Researcher: The target is a bacterial NADH-quinone oxidoreductase, with this sequence: MPAPETAMMINVDAPKAAETCLKLRESGFSVLTMLTAKCKDDGFEMVYMLDNWETRERVFVFAFLSAHDPKIRSLTPDWEAADWLEREVYDMFGITFEGHPNLKRIITPENFTGHPLRKDFTDTD

The starting design is a 67-residue minibinder: MRERLKALIGNPGVSVNSQMIFVFKESDSEEEALEGLEVVRENADADERDEQIMEDFRQLFKVYWSR

Predicted complex (target, then binder):
């Protein structure tokens, strides 16, 4: 799909991120195009990319997570499209999605220690 | 980053999406991220979905580093 004609971004506190995404969905941003993260020295930055294909608008939602016990409310119970995306982020970064019905690794083996896309990852296996 | 990215691309089952997440994680600037994207594009037998994923990340890079 081609890039949308306009894009906006919203920075929110982590506890409000899922609520914000769901409200945007209700307003017409009903395509969850991306759910990912960036590992930083002091934590993680969640990235949600939501699209309205009727208006060709795109919204980025950013939320910071502290490095200590990174967790955020899962979208999956209310937005099934998030399921695989959240599992990939969990697998790669170790970010816990609270309320996800089946938060399991999808790329690394189940008994794999660590999360390969964290900056502090060491190859200890 | 280029060497680690090439090693990741060589692993079976690693999607274009996962490769682009790695590029995003390892990059400290939009320019560096775009260089990583080119490595992914050069080494991927990308279908239309893979190309869309790369373009979505390209826009993410622009927005993220404009902040």
């Amino acid at each position: 799909m081609p890039a949308p004609e306009t894009a906006m971004m919203i920075n929110v506190d982590a506890p409000k991120a899922a609520e914000t995404c769901l409200k945007l969905r209700e307003s017409g941003f009903s395509v969850l195009t991306m759910l990912t993260a960036k590992c930083k020295d002091d934590g993680f930055e969640m990235v949600y990319m939501l699209d309205n294909w009727e208006t060709r608008e795109r919204v980025f939602v950013f939320a910071f997570l502290s490095a200590h016990d990174p967790k955020i409310r899962s979208l999956t119970p209310d937005w099934e499209a998030a399921d695989w995306l959240e599992r990939e982020v969990y697998d790669m970064f170790g970010i816990t999605f609270e309320g996800h019905p089946n938060l399991k690794r999808i790329i690394t083996p189940e008994n794999f220690t660590g999360h390969p896309l964290r900056k502090d990852f060491t190859d200890t296996d | 980053m280029r060497e680690r990215l090439k090693a990741l691309i060589g692993n079976p089952g690693v999607s274009v999406n996962s490769q682009m997440i790695f590029v995003f994680k390892e990059s400290d600037s939009e320019e560096e991220a775009l260089e990583g994207l080119e490595v992914v594009r050069e080494n991927a037998d990308a279908d239309e979905r893979d190309e869309q994923i790369m373009e979505d990340f390209r826009q993410l890079f622009k927005v993220y580093w404009s902040r």

Modeller: All structures and outcomes here are computed predictions, and none is a laboratory measurement.

Researcher: What does L60F do, in the binder's fourth helix?

Modeller: It is expected to hurt. The leucine rests against target M34, V47, F60 and F62. Phenylalanine trades F62 for target M49, while binder D56, V63 and W65 lose some of their packing. The larger ring probably crowds the site and disturbs its neighbours, so leucine stays.

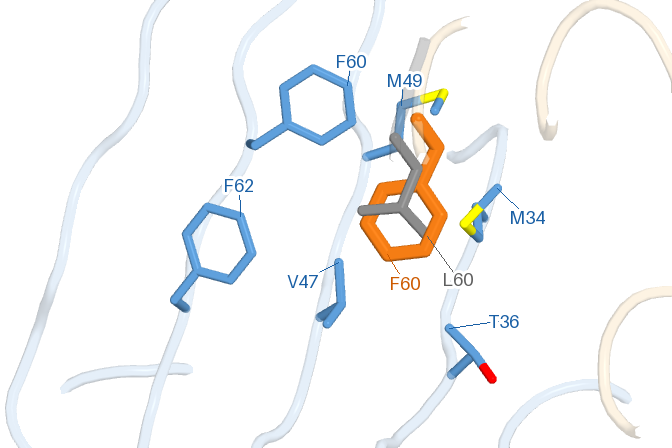
Binder swap L60F, with the old side chain in gray, the new one in orange, and target M34, V47, M49, F60 and F62 in blue. Here and below, any dashes link polar atoms that lie close in one sampled model; some don't hold up in repeat predictions, and the text doesn't count them.

Researcher: And alanine at that position, in F22E+S27H+L60A+W65F?

Modeller: That variant ranks about the same, and it is not kept. Alanine still meets target M34 and F60 but no longer reaches V47 or F62. Binder H27 preserves the backbone hydrogen bond to target K38, while the new E22 and F65 only graze target L117 and K38, respectively. Binder D28 gains a salt bridge to K38, which may offset the lost packing, so alanine alone need not be harmless.

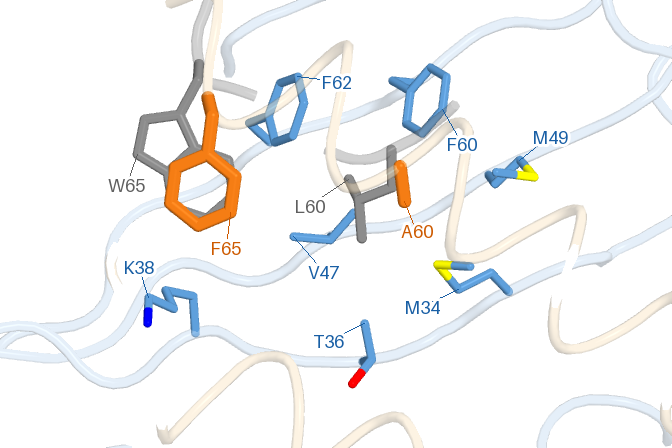
Binder swaps L60A+W65F with target M34, K38, V47, F60 and F62.

Researcher: How does L60D fare?

Modeller: It is a far poorer predicted binder than the start. Aspartate gives up the leucine's hydrophobic contacts for a salt bridge with target R58. The pose shifts, and binder N17, I21 and F24 lose their respective contacts with target E88, F93 and A37. The ion pair apparently cannot repay the cost of bringing a charge, which prefers water, onto an oily patch.

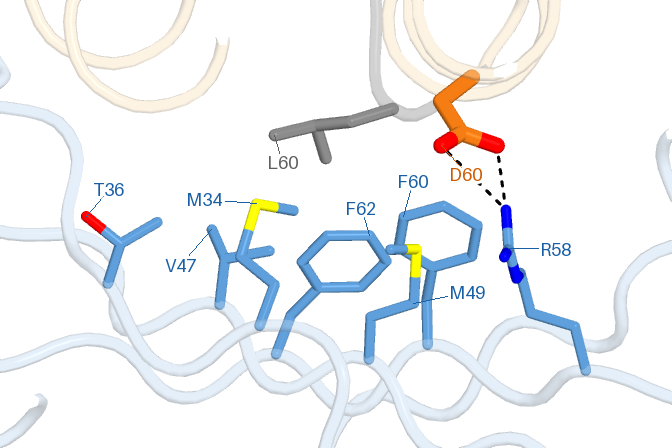
Binder swap L60D with target M34, V47, R58, F60 and F62.

Researcher: What about F22I+F24I+F57K+Q59V, spread over the second and fourth helices?

Modeller: It ranks far worse, and its placement on the target is too uncertain to assign contacts. In the starting design, binder F24 lies against target A37, K38 and V47, binder F57 covers target M34, and binder Q59 hydrogen-bonds to target R58. Losing those rings and putting a charge near the methionine could explain the drop, but no swap is isolated.

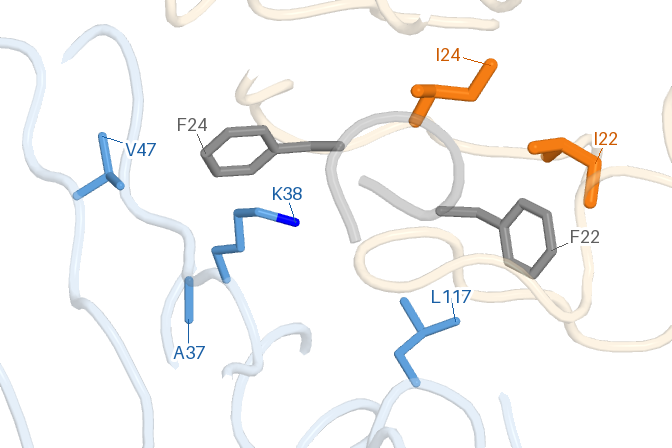
Binder swaps F22I+F24I laid onto the earlier design's pose, with target A37, K38, V47 and L117.

Researcher: What happens with Y64F, near the end of the fourth helix?

Modeller: It is predicted to be harmless, with no clear gain, so tyrosine stays. Removing the hydroxyl removes a hydrogen bond to target E45, but the ring still lies against target K38 and F62, and now E45 too. Elsewhere, binder R4 gains a salt bridge to target D123. The ring seems to matter more here than its hydroxyl.

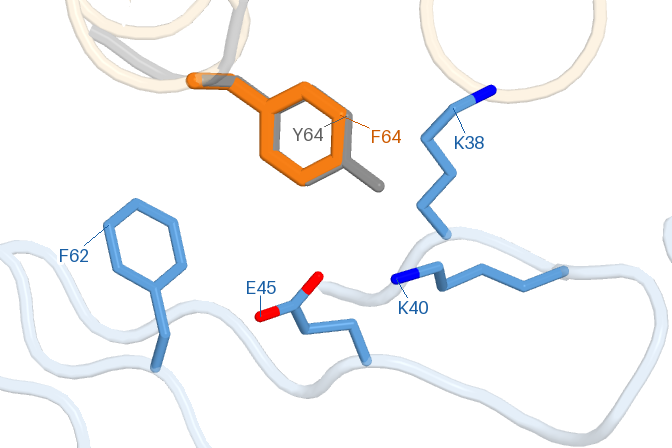
Binder swap Y64F with target K38, K40, E45 and F62.

Researcher: How does F24A+Q52V+D56L+V63W compare?

Modeller: This set is expected to reduce affinity sharply, and no reliable pose emerges. It removes the binder's F24 ring from beside target A37, K38 and V47, along with the D56 charge that pairs with target R58. It also puts a bulky tryptophan where valine fits against target M9, F60 and F62. Any of these could contribute, whereas binder Q52 has little contact to lose.

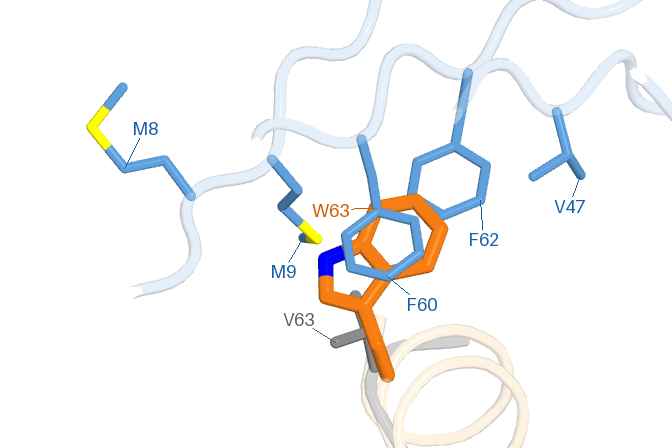
Binder swap V63W laid onto the earlier design's pose, with target M9, V47, F60 and F62.

Researcher: And I21Y+F24A+L60F+Y64W?

Modeller: It ranks far below the start. Binder Y21 leaves target F93 for T36 and E88 and hydrogen-bonds to the L35 backbone. The new rings at binder positions 60 and 64 both touch target V47, but neither retains F62. Binder A24 makes no lasting contact, and nearby K25 and S27 lose their backbone hydrogen bonds to target K38. F24 may hold that stretch in place, though L60F is already unfavorable alone.

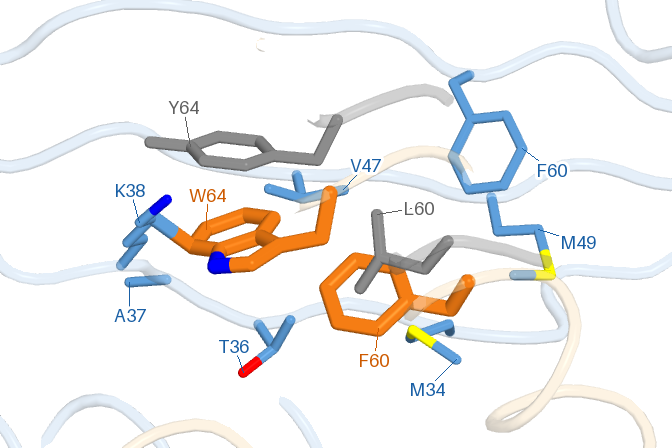
Binder swaps L60F+Y64W with target M34, T36, K38 and V47.

Researcher: What does Q59H do, midway along the fourth helix?

Modeller: It is expected to help, and this variant becomes the best design so far. Histidine keeps the glutamine's hydrogen bond to target R58 and adds packing against target F60. A polar ring probably suits this spot because it can serve both the arginine and the neighbouring aromatic surface.

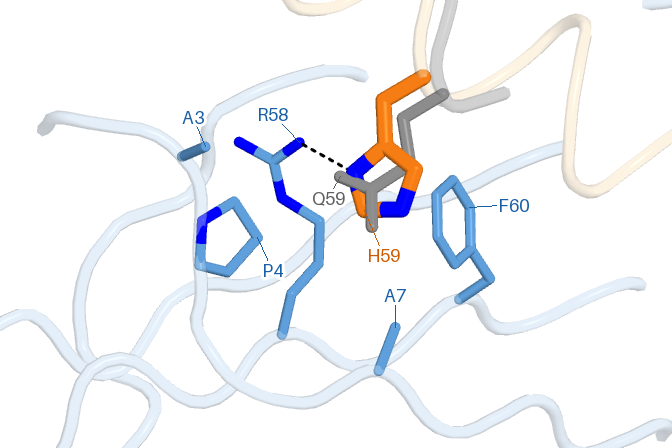
Binder swap Q59H with target P4, A7, R58 and F60.

Researcher: With H59 carried forward, what comes of R4H+V14M+D56E+V63W?

Modeller: The combination is predicted to be very harmful. The binder adopts a different pose, losing the salt bridge from its R4 to target D123 and the faint contact from its V14 to target I107. Binder E56 still pairs with target R58 but lacks the aspartate's packing against T33 and M49. Binder W63 meets target M9, N11 and F62, leaving F60. Both variants containing V63W fare badly, which suggests excess bulk without proving it.

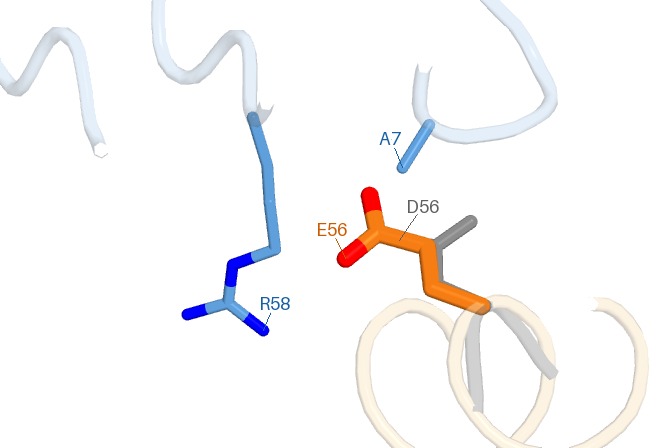
Binder swap D56E with target A7 and R58, the old binder laid onto the new pose.

Researcher: What about S18A+D47N+F57W+V63I?

Modeller: It is a better predicted binder, and all four swaps join H59 in the best design so far. Binder W57 keeps target M34 and extends to T36, while binder I63 reaches target F62 as well as M9 and F60. Binder A18 only brushes target E88 and I107, having less contact with I107 than serine does, and loop position 47 has no steady contact either way. Fuller coverage of the target's strands is a plausible cause, although the credit cannot be divided.

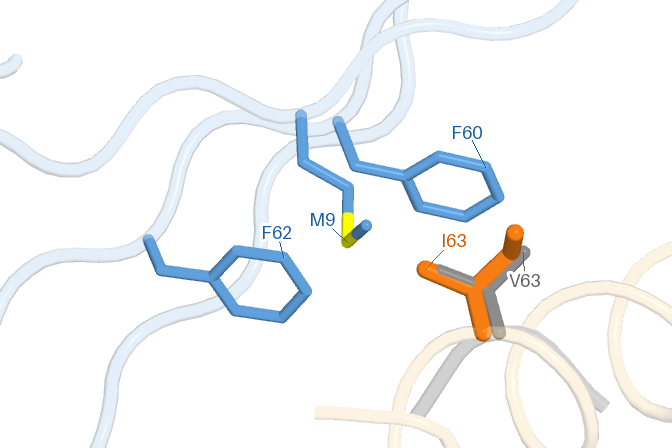
Binder swap V63I with target M9, F60 and F62.

Researcher: On that design, how does the charge reversal E51R fare?

Modeller: The ranking is essentially unchanged, so glutamate stays. Neither side chain at this fourth-helix position steadily touches the target, which may explain the tolerance. Binder S15 loses a hydrogen bond to target E88, and binder I21 loses contact with target M92, at no evident cost.

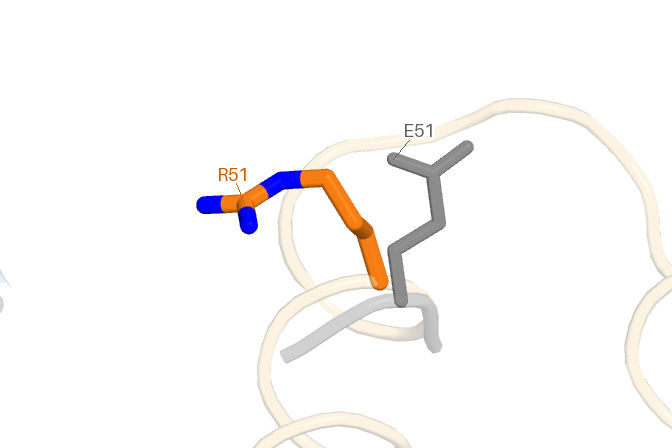
Binder swap E51R, with no target residue close enough to be drawn.

Researcher: And F24W+K25F+D56W+L60P?

Modeller: These swaps are expected to hurt badly, and the variant has no dependable pose. They replace binder F24 and K25, which engage target K38, binder D56, which pairs with target R58, and the leucine over target M34, V47 and F60. Proline lacks the backbone hydrogen needed for regular helical bonding and may distort the fourth helix. The larger rings may also fit poorly.

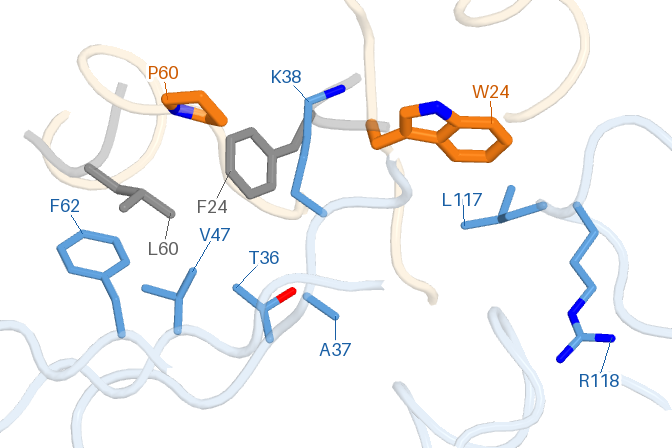
Binder swaps F24W+L60P laid onto the earlier design's pose, with target A37, K38, V47 and F62.

Researcher: What is the prediction for W57Y+H59S+I63V+W65F?

Modeller: It ranks worse than the best design so far. Binder Y57 keeps target M34 but loses T36, and binder S59 keeps the hydrogen bond to target R58 but loses F60. Binder V63 and F65 retain their predecessors' partners, and binder Q52 gains contact with target M1. The result fits a benefit from the extra reach of W57 and H59, though the swaps come together.

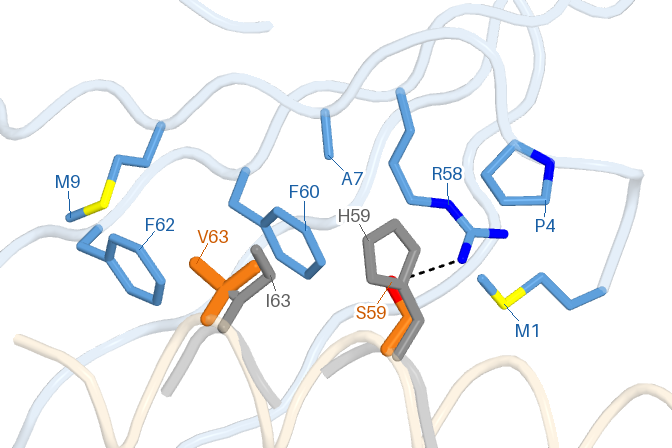
Binder swaps H59S+I63V with target M9, R58, F60 and F62.

Researcher: What does R67S do, at the binder's C-terminus?

Modeller: It is expected to reduce affinity. Arginine lies along target M9 and F62, hydrogen-bonds to N11 and forms a salt bridge with E45, whereas serine just skims M9. New contacts from binder Q52 and H59 to target M1 and P4 do not make up the difference. The site appears to suit a long side chain with a nonpolar stem and a positive tip.

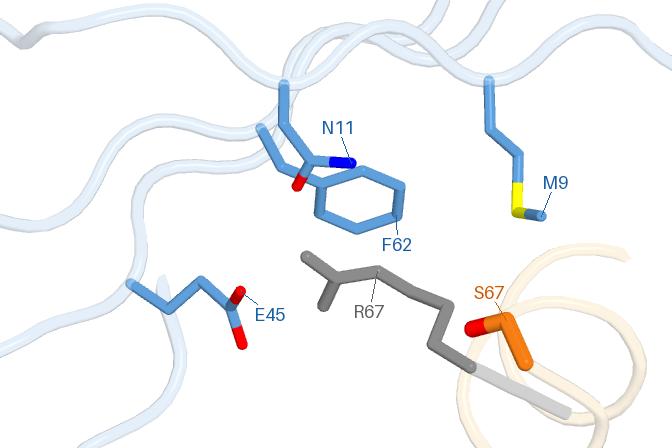
Binder swap R67S with target M9, N11, E45 and F62.

Researcher: How about F22I by itself, in the second helix?

Modeller: That swap is predicted to be harmful. In the best design so far, binder F22 leans on target L117, which isoleucine hardly reaches. The pose shifts, with binder S15 losing its bond to target E88 and binder Y64 parting from target F62. The ring may steady this particular design. It has no steady contact in the starting design, which could be why the earlier set containing F22E is tolerated.

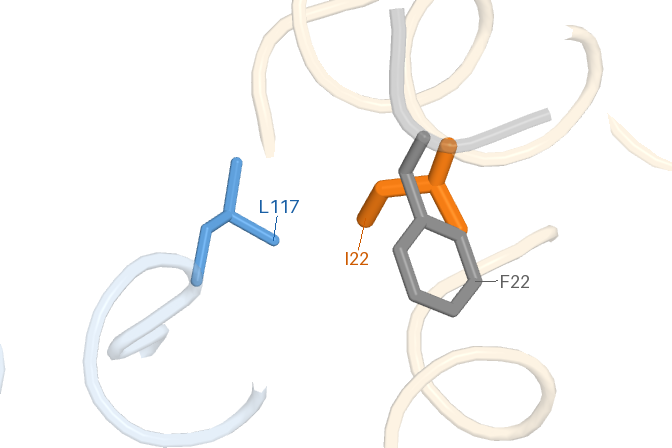
Binder swap F22I with target L117.

Researcher: And D56T, in the fourth helix?

Modeller: It makes a poorer predicted binder. Aspartate sits against target T33 and M49 and forms a salt bridge with R58. Threonine touches target M34 and M49 but has no charge to offer the arginine. Binder H59 gains packing against R58, yet that seems an inadequate substitute for the ion pair.

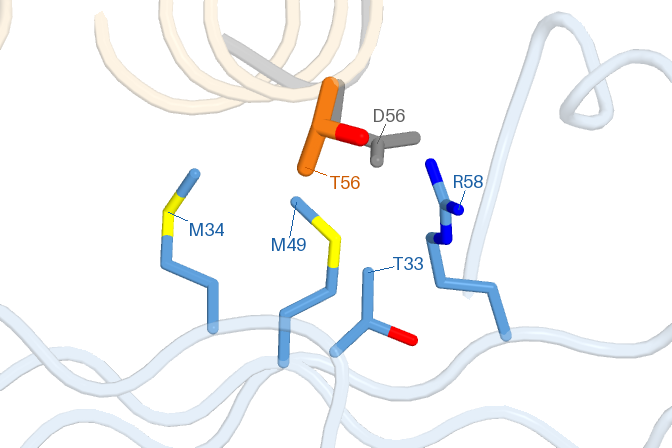
Binder swap D56T with target T33, M34, M49 and R58.

Researcher: What happens next door with W57T?

Modeller: A large loss of affinity is expected. Tryptophan spans target M34 and T36, while threonine scarcely reaches M34. Other packing rearranges too: target V47 loses binder L60 and gains binder F24, and binder I21 leaves target M92. Because this is a lone swap, it is good evidence that position 57 matters, probably through the broad surface a ring provides.

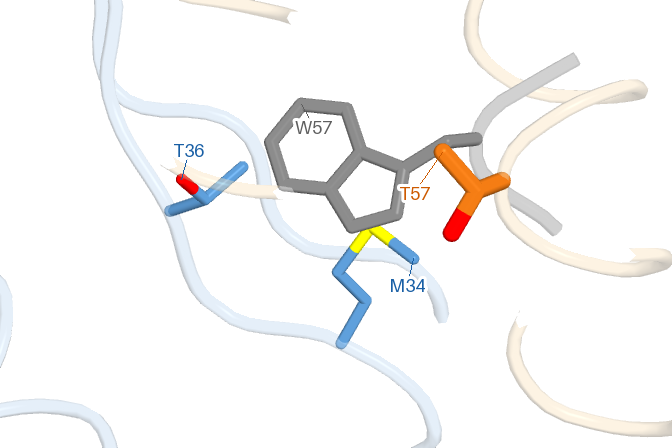
Binder swap W57T with target M34 and T36.

Researcher: How does N17D+A18S+Q52M+Y64L do?

Modeller: It ranks much worse. Binder N17 hydrogen-bonds to target E88, and aspartate instead puts a negative charge beside that glutamate, with the bond from binder S15 also lost. Binder L64 only grazes target K38, E45 and F62, lacking the tyrosine's close packing and its hydrogen bonds to K40 and E45. Binder S18 has no steady partner, and binder M52 settles against target M1. Charge repulsion and the missing ring are both likely contributors.

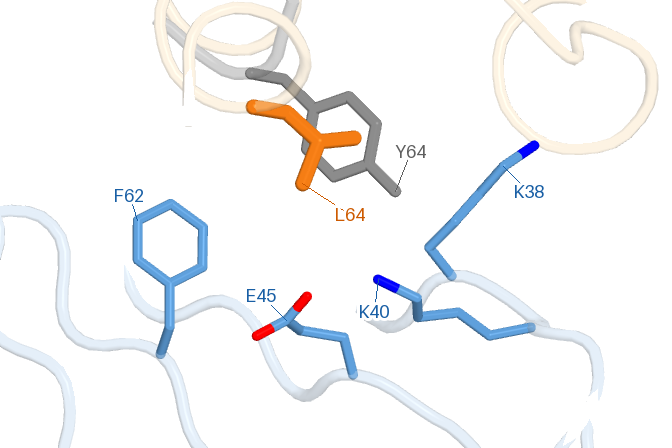
Binder swap Y64L with target K38, K40, E45 and F62.

Researcher: What about Q52W, early in the fourth helix?

Modeller: It is expected to hurt. Like glutamine, tryptophan makes only glancing contact with target M1. Elsewhere, binder L60 trades target M34 for F62, and binder S15 and I21 lose target E88 and M92. Those last losses also occur with the harmless E51R, so the contacts do not clearly explain this result.

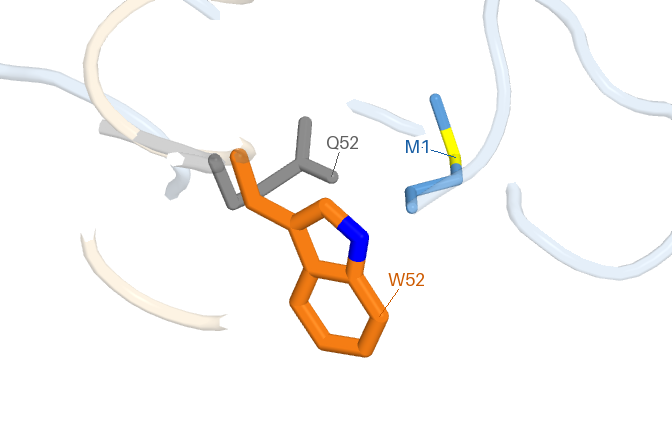
Binder swap Q52W with target M1.

Researcher: Which design is best overall?

Modeller: The one carrying S18A+D47N+F57W+Q59H+V63I. It ranks far better than the start, and its interface is predicted with confidence. Its sequence is: MRERLKALIGNPGVSVNAQMIFVFKESDSEEEALEGLEVVRENADANERDEQIMEDWRHLFKIYWSR

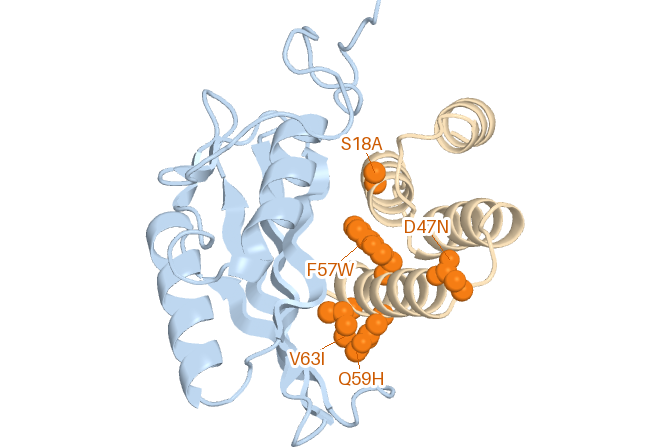
The whole final complex, with the target in pale blue, the binder in pale orange and the side chains that differ from the start as orange spheres.

Researcher: So what does this target want from a binder?

Modeller: The predictions favor a helix that covers the target's strands around M9, M34, V47, F60 and F62 with well-fitted nonpolar side chains. On the binder, that means a large aromatic at 57, leucine at 60 and a medium branched residue such as isoleucine at 63. Around that patch they favor side chains that combine packing with polar bonds: binder D56 and H59 for target R58, and binder R67 for target N11 and E45. Binder position 64 appears to want a ring, with tyrosine and phenylalanine about equal.

On the binder's second helix, the favored design has a neutral hydrogen-bonding residue at 17 facing target E88, and hydrophobic I21 and F22 by target L117. It also keeps binder F24, in a stretch whose backbone hydrogen-bonds to target K38. Every variant replacing F24 ranks far worse, though always with other swaps present.

The predictions argue against aspartate or phenylalanine at binder position 60, small residues at 57 or 67, isoleucine at 22, tryptophan at 52 and removing the charge at 56. Proline at 60, tryptophan at 63 and a negative charge beside target E88 also look best avoided, although that evidence comes only from combined swaps.